Substitutions in a minibinder against a bacterial DUF302 protein

The surface this binder covers, on a bacterial DUF302 domain-containing protein, is made of helices, short loops and a little strand. It offers acidic side chains, aromatic rings, neighboring prolines and exposed backbone around glycines. The 78-residue minibinder meets it mainly with helices 1 and 3.

Target sequence: MDYGYQRNVDIPFDDVESSIREELQEQGFGILTEISVDETLKEKLDQDFRRYKILGACHPPTAFEALSSELEIGLLLPCNVTIWENEDGTVTISAINAEKMLGFTQRDDLEHLSVQVNDWLKAAVDAV

Starting binder: NNENRRRALETTLRVVERYGPERFSERYRSSLAAAAELFAEAEDDPERQARVFRAFNRSMHAPPEDQLDGAELRERAR

Computed backbone of the complex, before any changes:
Amino acid sequence: MDYGYQRNVDIPFDDVESSIREELQEQGFGILTEISVDETLKEKLDQDFRRYKILGACHPPTAFEALSSELEIGLLLPCNVTIWENEDGTVTISAINAEKMLGFTQRDDLEHLSVQVNDWLKAAVDAV
Amino acid sequence: NNENRRRALETTLRVVERYGPERFSERYRSSLAAAAELFAEAEDDPERQARVFRAFNRSMHAPPEDQLDGAELRERAR
Repeated sequence: MDYGYQRNVDIPFDDVESSIREELQEQGFGILTEISVDETLKEKLDQDFRRYKILGACHPPTAFEALSSELEIGLLLPCNVTIWENEDGTVTISAINAEKMLGFTQRDDLEHLSVQVNDWLKAAVDAV
Repeated sequence: NNENRRRALETTLRVVERYGPERFSERYRSSLAAAAELFAEAEDDPERQARVFRAFNRSMHAPPEDQLDGAELRERAR
């Protein structure tokens, strides 16, 4: 998919979340942000929604290089990884395609970062 | 895998070199140097490479008071 790398697994949501957090850290990311979308929608709109979480992953040296090249790149950060529960009880994990994300900048000098980040995110998702 | 871990360490080394080592704390620089050395020395020991990387990564993401210098990293990764 154009947005990112996606995997569907038959593993309970809480176990998927614990595993992807661990696997992202194994690749060198820290988790800087977290949004429980279903909880937010229930709180703000009183609407039921599937379990859906957005995790903001960051590799600080890579982020430092990107932001040092162009400050507005922060609009595209951090690297989001999403987890949602499907109606059949399976769980989908999706990680941003860093080549698409940094492609908005149209900067050739950032291409190596996008390739490396994609490799790291894919490895984390594949390891769940 | 250790190839991705190697690339992450190499990226970090490159960033420090490019933007000036003196702009980074001695603690961070010594920890990074230790991680790179130990990782390279353990090329025949994948489990040790993973331990070295894990120790460095946890330190980098820890609060400053919990971050390791190079000597502490070598001890932690033994």

Every structure and every effect on binding described here is computed rather than measured. Each design is built from, and compared with, the current lead, which at first is the starting binder. Substitutions are always in the binder.

Q: Is p.Thr11Phe expected to enhance or reduce affinity?

A: It is expected to do neither, so the starting binder stays. On helix 1, Thr11 hydrogen-bonds to target Gln116, whereas phenylalanine spreads over target His59, Pro61, Thr62, Glu65, Leu113 and Gln116. Losses nearby may cancel that gain: binder Arg14 gives up its salt bridge to target Glu65, and binder Val15 leaves target Pro61.

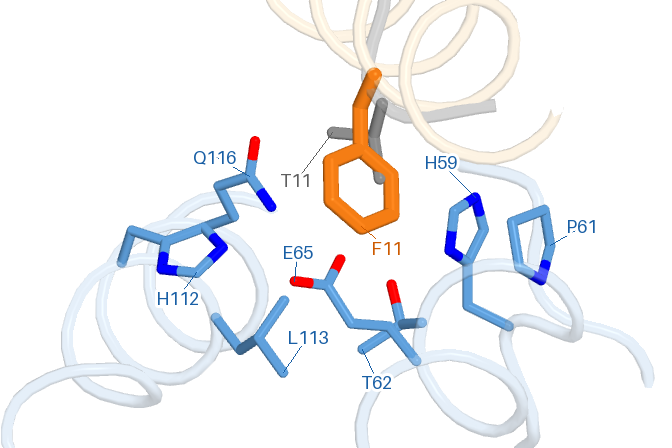
The p.Thr11Phe site, with the old side chain gray, the new one orange and target residues, including Pro61, Leu113 and Gln116, blue. The close-ups each come from a single predicted structure, whose polar contacts are dashed; the description keeps to bonds found in a majority of the models.

Q: Would the p.Thr12Ser variant be predicted to bind less well than the current lead?

A: No, it is predicted to bind far better and becomes the lead. Both side chains rest against target Pro61 from helix 1, so the contacts do not explain the gain. Serine keeps the hydroxyl and drops a methyl group, perhaps easing a tight fit.

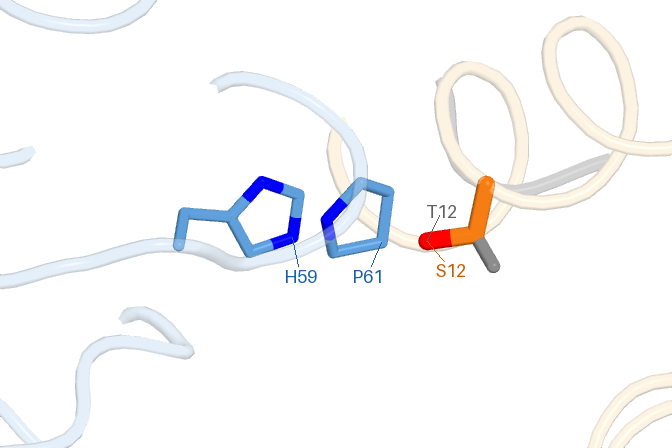
The p.Thr12Ser site beside target His59 and Pro61.

Q: What happens to binding when the binder carries p.Asn57Phe?

A: Predicted binding stays about level, and Asn57 is kept. This helix 3 residue hydrogen-bonds to the backbone of target Gln25. Phenylalanine cannot, but it stays against target Gly28 and reaches His59. Binder Arg58 gains a salt bridge to target Glu26 while binder Val15 leaves target Glu65, apparently an even trade overall.

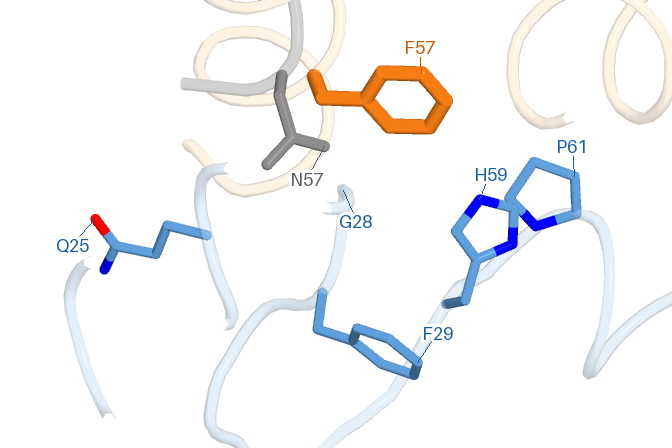
The p.Asn57Phe site with target Gln25, Gly28 and His59.

Q: I need a binder at least as good as the current lead. Does p.Val15Asn + p.Tyr19Arg + p.Arg54Tyr + p.His61Met clear that bar?

A: No, it is predicted to fall far short, and it cannot be placed reliably on the target. In the lead, binder Val15 and Tyr19 cover target Phe64, binder Arg54 pairs with target Glu26, and binder His61 hydrogen-bonds to target backbone. Polar groups around Phe64 could be costly, but no single substitution can be blamed.

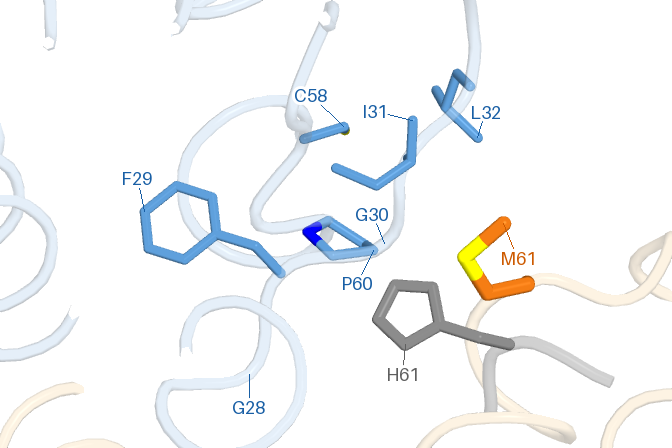
The p.His61Met site with target Phe29, Gly30 and Pro60.

Q: Is p.Arg5Lys + p.Thr11Phe + p.Arg18Lys + p.His61Phe expected to enhance or reduce affinity?

A: It is expected to enhance it, and all four carry forward. On helix 3, Phe61 gives up histidine's hydrogen bonds to the backbone of target Gly28 and Gly30, but adds Leu32 to its packing against Phe29, Gly30 and Pro60. Binder Phe11 again covers the patch around target Pro61. Binder Lys18 preserves the salt bridge to target Glu65, while binder Lys5 only grazes target Glu26. Extra nonpolar burial may be the benefit, though the credit belongs to the set.

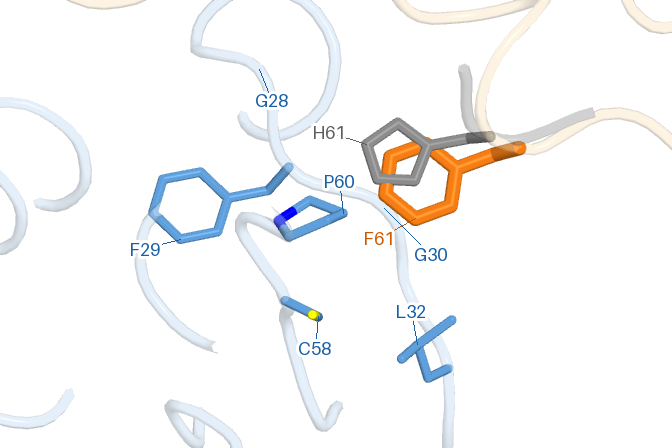
The p.His61Phe site with target Phe29, Gly30, Leu32 and Pro60.

Q: Would p.Asn2Arg + p.Ala8Ile + p.Phe11Leu + p.Phe53Trp be predicted to bind less well than the current lead?

A: Yes, far less well, with no dependable modelled complex. Binder Asn2 has no lasting target contact in the lead, but Ala8, Phe11 and Phe53 all lie against the target. Enlarging Ala8 beside target Trp120, or Phe53 beside target Gly28, might crowd the interface, although these effects cannot be separated here.

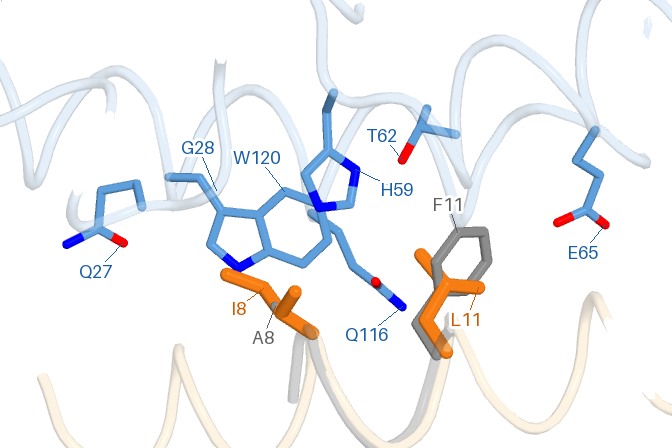
The p.Phe11Leu and p.Ala8Ile sites with target His59, Gln116 and Trp120.

Q: What happens to binding when the binder carries p.Phe24Asp?

A: Predicted binding deteriorates sharply, and the binder's placement becomes uncertain. Phe24 sits in a binder loop and leans on target Phe64. Aspartate is short, charged and costly to remove from water, making it a poor partner for that ring. It might also unsettle the loop itself.

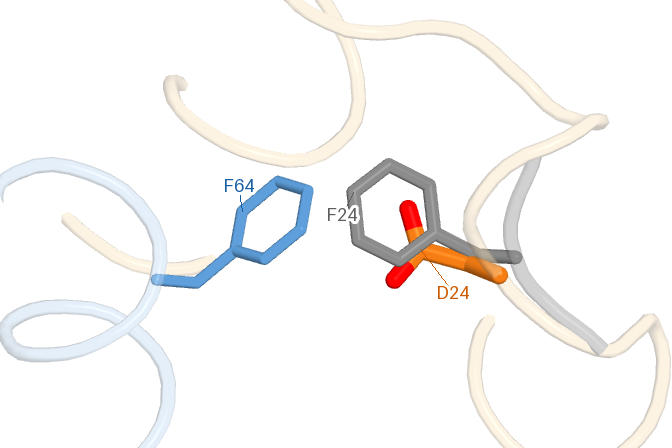
The p.Phe24Asp site beside target Phe64.

Q: I need to match or beat the current lead. Does p.Ala8Thr clear that bar?

A: Yes, it is predicted to surpass it and becomes the lead. On helix 1, Ala8 touches target Trp120. Threonine instead sits against target His59 and hydrogen-bonds to it and to the backbone of Gln27. A small hydroxyl with ready partners plausibly explains the gain, even though binder Phe11 loses touch with target His59.

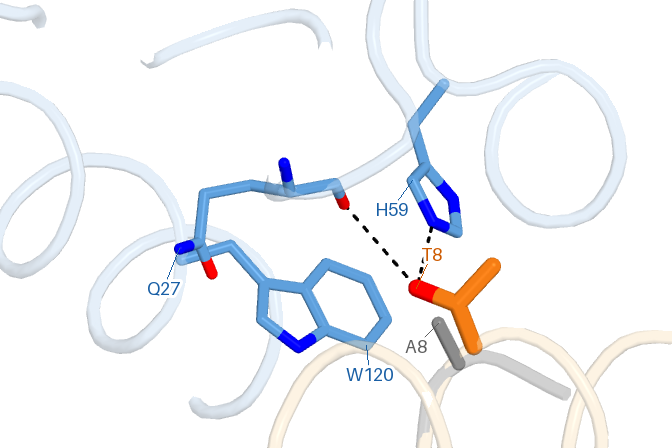
The p.Ala8Thr site with target Gln27, His59 and Trp120.

Q: Is p.Lys5Arg expected to enhance or reduce affinity?

A: It is expected to reduce it, so Lys5 stays. In the current lead, this helix 1 lysine both lies along target Glu26 and forms a salt bridge with it. Arginine keeps only the salt bridge, while binder Arg54 picks up packing there. The charge is unchanged, so side-chain fit may be the difference.

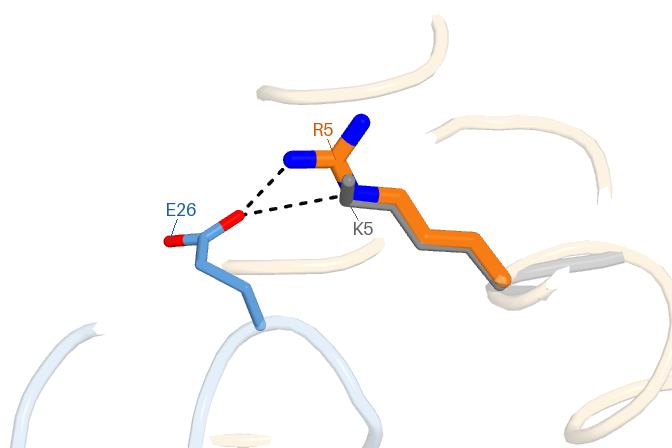
The p.Lys5Arg site beside target Glu26.

Q: Would p.Asn4Tyr + p.Phe11Met + p.Val15Lys + p.Phe53His be predicted to bind less well than the current lead?

A: Yes, far less well, and the prediction settles on no trustworthy arrangement. The set removes binder Asn4, which hydrogen-bonds to target Gln27, replaces the packed rings of binder Phe11 and Phe53, and puts a charge where binder Val15 meets target Phe64. Any of these could contribute.

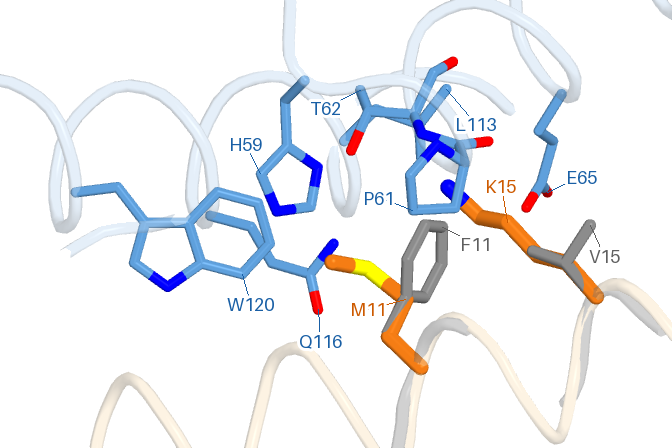
The p.Phe11Met and p.Val15Lys sites, laid onto the earlier design's pose, with target Pro61, Glu65 and Leu113.

Q: What happens to binding when the binder carries p.Phe61Gln?

A: Predicted binding deteriorates greatly. Binder Phe61 nestles against target Phe29, Gly30, Leu32 and Pro60, whereas glutamine only brushes that region. Its helix 3 neighbors lose contacts too: Asn57 its hydrogen bond to the backbone of target Phe29, and Met60 its packing against target Pro60. A flat ring seems to seat this end of the helix better than a flexible amide.

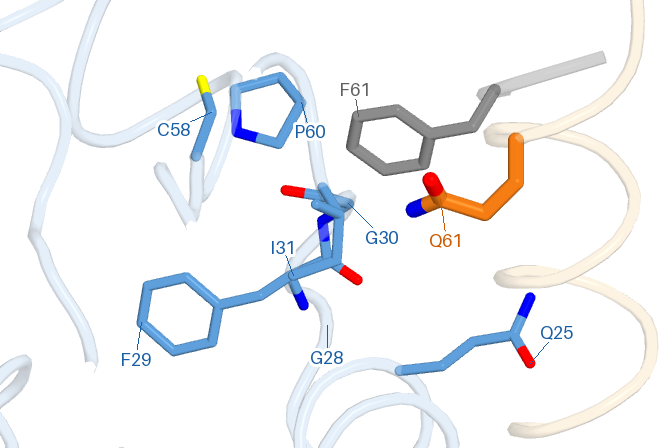
The p.Phe61Gln site with target Gln25, Phe29, Gly30 and Pro60.

Q: I need a binder no worse than the current lead. Does p.Arg7Glu + p.Arg54Lys + p.Arg58Glu + p.Met60Gln qualify?

A: No, it is predicted to fall short. Binder position 7 exchanges a salt bridge with target Asp119 for a hydrogen bond to Trp120, and position 54 loses its bridge to target Glu26. Binder Glu58 finds no steady partner, while Gln60 still touches target Pro60. Poorer charge pairing with this acidic surface is a likely cost of the set.

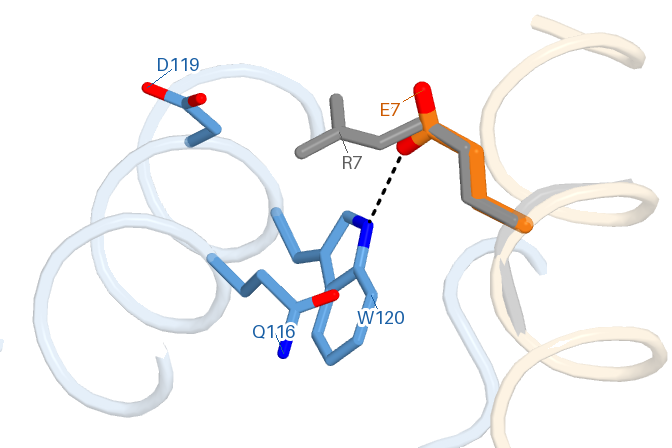
The p.Arg7Glu site with target Gln116, Asp119 and Trp120.

Q: Is p.Asn4His + p.Arg7Met + p.Phe11His + p.Lys18Met expected to enhance or reduce affinity?

A: It is expected to reduce it greatly. All four lie on helix 1. His4 keeps asparagine's contacts, but the methionines forfeit the salt bridges to target Asp119 and Glu65. Binder His11 hydrogen-bonds to target Glu65 and no longer reaches Leu113. Lost charge pairing and lost nonpolar contact may add up.

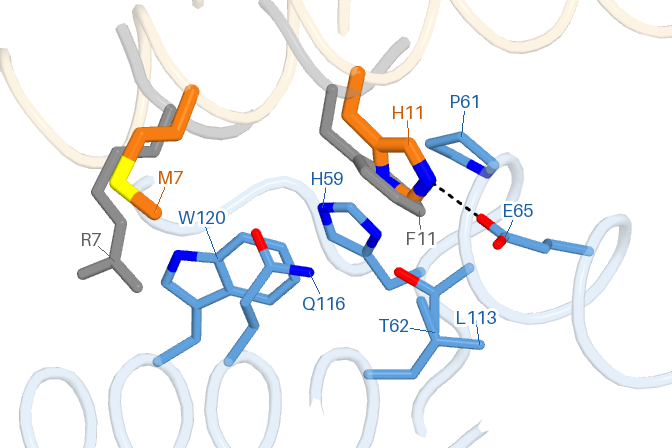
The p.Phe11His and p.Arg7Met sites with target Glu65, Leu113 and Gln116.

Q: Would the p.Phe11Leu variant be predicted to bind less well than the current lead?

A: No, it is predicted to bind about as well, and Phe11 stays. Leucine holds on to target Pro61 and Leu113 while releasing Thr62 and Glu65, suggesting that an aromatic ring is optional here. The earlier set containing p.Phe11Leu therefore probably suffers from its other substitutions, or from the combination.

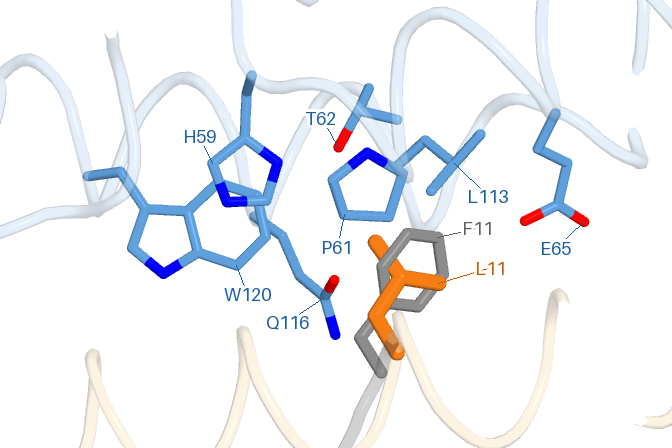
The p.Phe11Leu site with target Pro61, Thr62, Glu65 and Leu113.

Q: What happens to binding when the binder carries p.Phe53His?

A: Predicted binding deteriorates steeply. From helix 3, Phe53 lies across target Glu26, Gln27 and Gly28. The smaller, more polar histidine hydrogen-bonds to the Glu26 backbone but packs only against Gln27. Hydrogen bonds from binder Thr8 to target His59 and from binder Asn57 to the target's Phe29 backbone also vanish, so the new bond seems poor compensation.

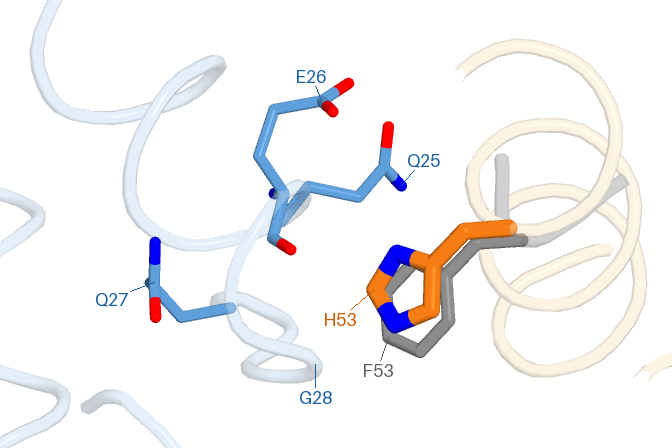
The p.Phe53His site with target Glu26, Gln27 and Gly28.

Q: I need at least the current lead's performance. Does p.Phe53Trp clear that bar?

A: No, it is predicted to fall far short. Tryptophan also hydrogen-bonds to the backbone of target Glu26, and it touches Glu26 and Gly28 but leaves Gln27. Binder Thr8 loses its bond to the target's Gln27 backbone, and binder Arg54 its salt bridge to target Glu26. Both replacements disturb their neighbors, suggesting a site fitted to phenylalanine's size and nonpolar character.

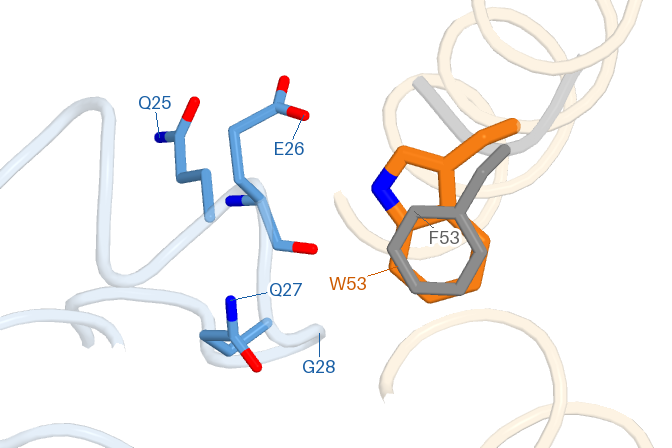
The p.Phe53Trp site with target Glu26, Gln27 and Gly28.

Q: Is p.Asn4Arg expected to enhance or reduce affinity?

A: It is expected to reduce it. Early in helix 1, Asn4 hydrogen-bonds to target Gln27 and touches Trp120. Arginine stretches across target Asp119, Trp120 and Ala123, forming a salt bridge with Asp119, but drops the Gln27 bond. Binder Thr8 also stops packing against target His59. The short, well-placed amide may be worth more than the longer reach.

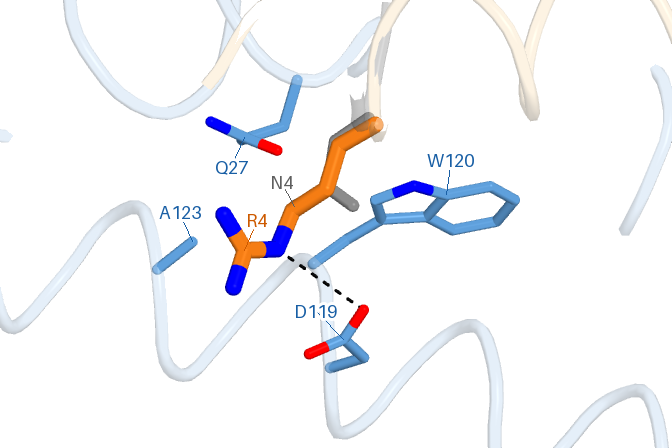
The p.Asn4Arg site with target Gln27, Asp119, Trp120 and Ala123.

Q: Would the p.Thr8Asp variant be predicted to bind less well than the current lead?

A: Yes, its predicted binding is weaker, so Thr8 stays. Aspartate still hydrogen-bonds to target His59 and adds contact with Trp120, but loses the Gln27 backbone bond, perhaps because a carboxylate cannot donate a hydrogen as a hydroxyl can. Binder Lys5 also loses its packing and salt bridge with target Glu26.

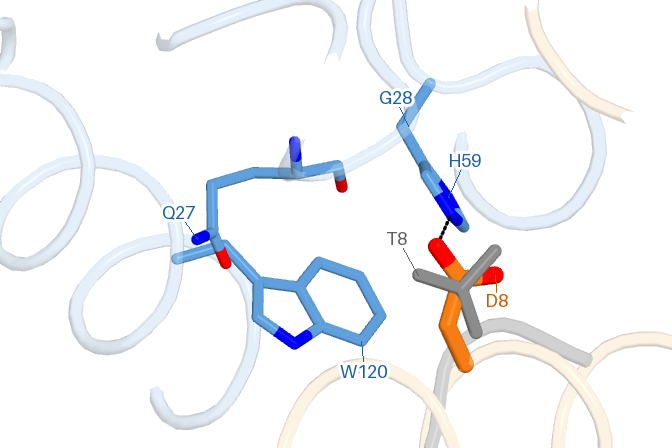
The p.Thr8Asp site with target Gln27, His59 and Trp120.

The best design overall carries p.Arg5Lys + p.Ala8Thr + p.Thr11Phe + p.Thr12Ser + p.Arg18Lys + p.His61Phe. It is predicted to bind far better than the starting binder, and its interface is modelled with confidence.

Final binder: NNENKRRTLEFSLRVVEKYGPERFSERYRSSLAAAAELFAEAEDDPERQARVFRAFNRSMFAPPEDQLDGAELRERAR

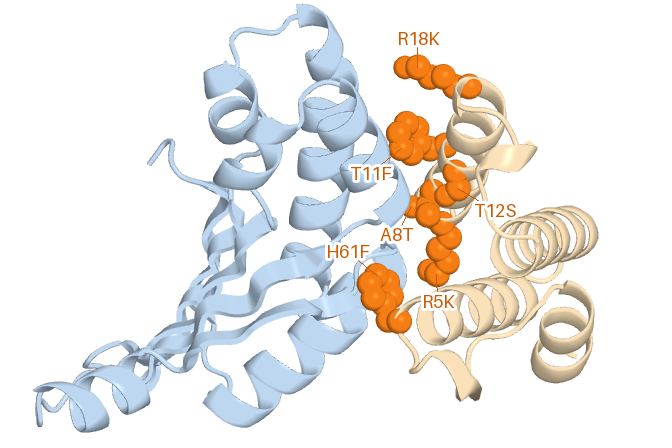
The final complex, with the target pale blue, the binder pale orange and side chains that differ from the start as orange spheres.

For this target, the predictions favor compact polar residues along the binder's helix 1: Asn4 bonding to target Gln27, Thr8 linking target His59 and the Gln27 backbone, and Ser12 beside target Pro61. Binder position 11 accepts phenylalanine or leucine against target Pro61 and Leu113, though phenylalanine alone brings no clear gain over the original threonine.

They also favor phenylalanine at binder position 24 against target Phe64, at 53 across target Glu26 to Gly28, and at 61 against target Phe29, Leu32 and Pro60. Binder Val15 and Tyr19 help cover target Phe64. Positive side chains meet the target's acids, with binder Lys5 and Arg54 at Glu26, Arg7 at Asp119 and Lys18 at Glu65, although the evidence for these pairs comes mostly from combined substitutions.

The changes the predictions argue against are aspartate at binder position 8 or 24, glutamine at 61, histidine or tryptophan at 53, and arginine at 4 or 5. On this surface, a new hydrogen bond or salt bridge is not expected to help if it costs the close fit and the bonds already in place.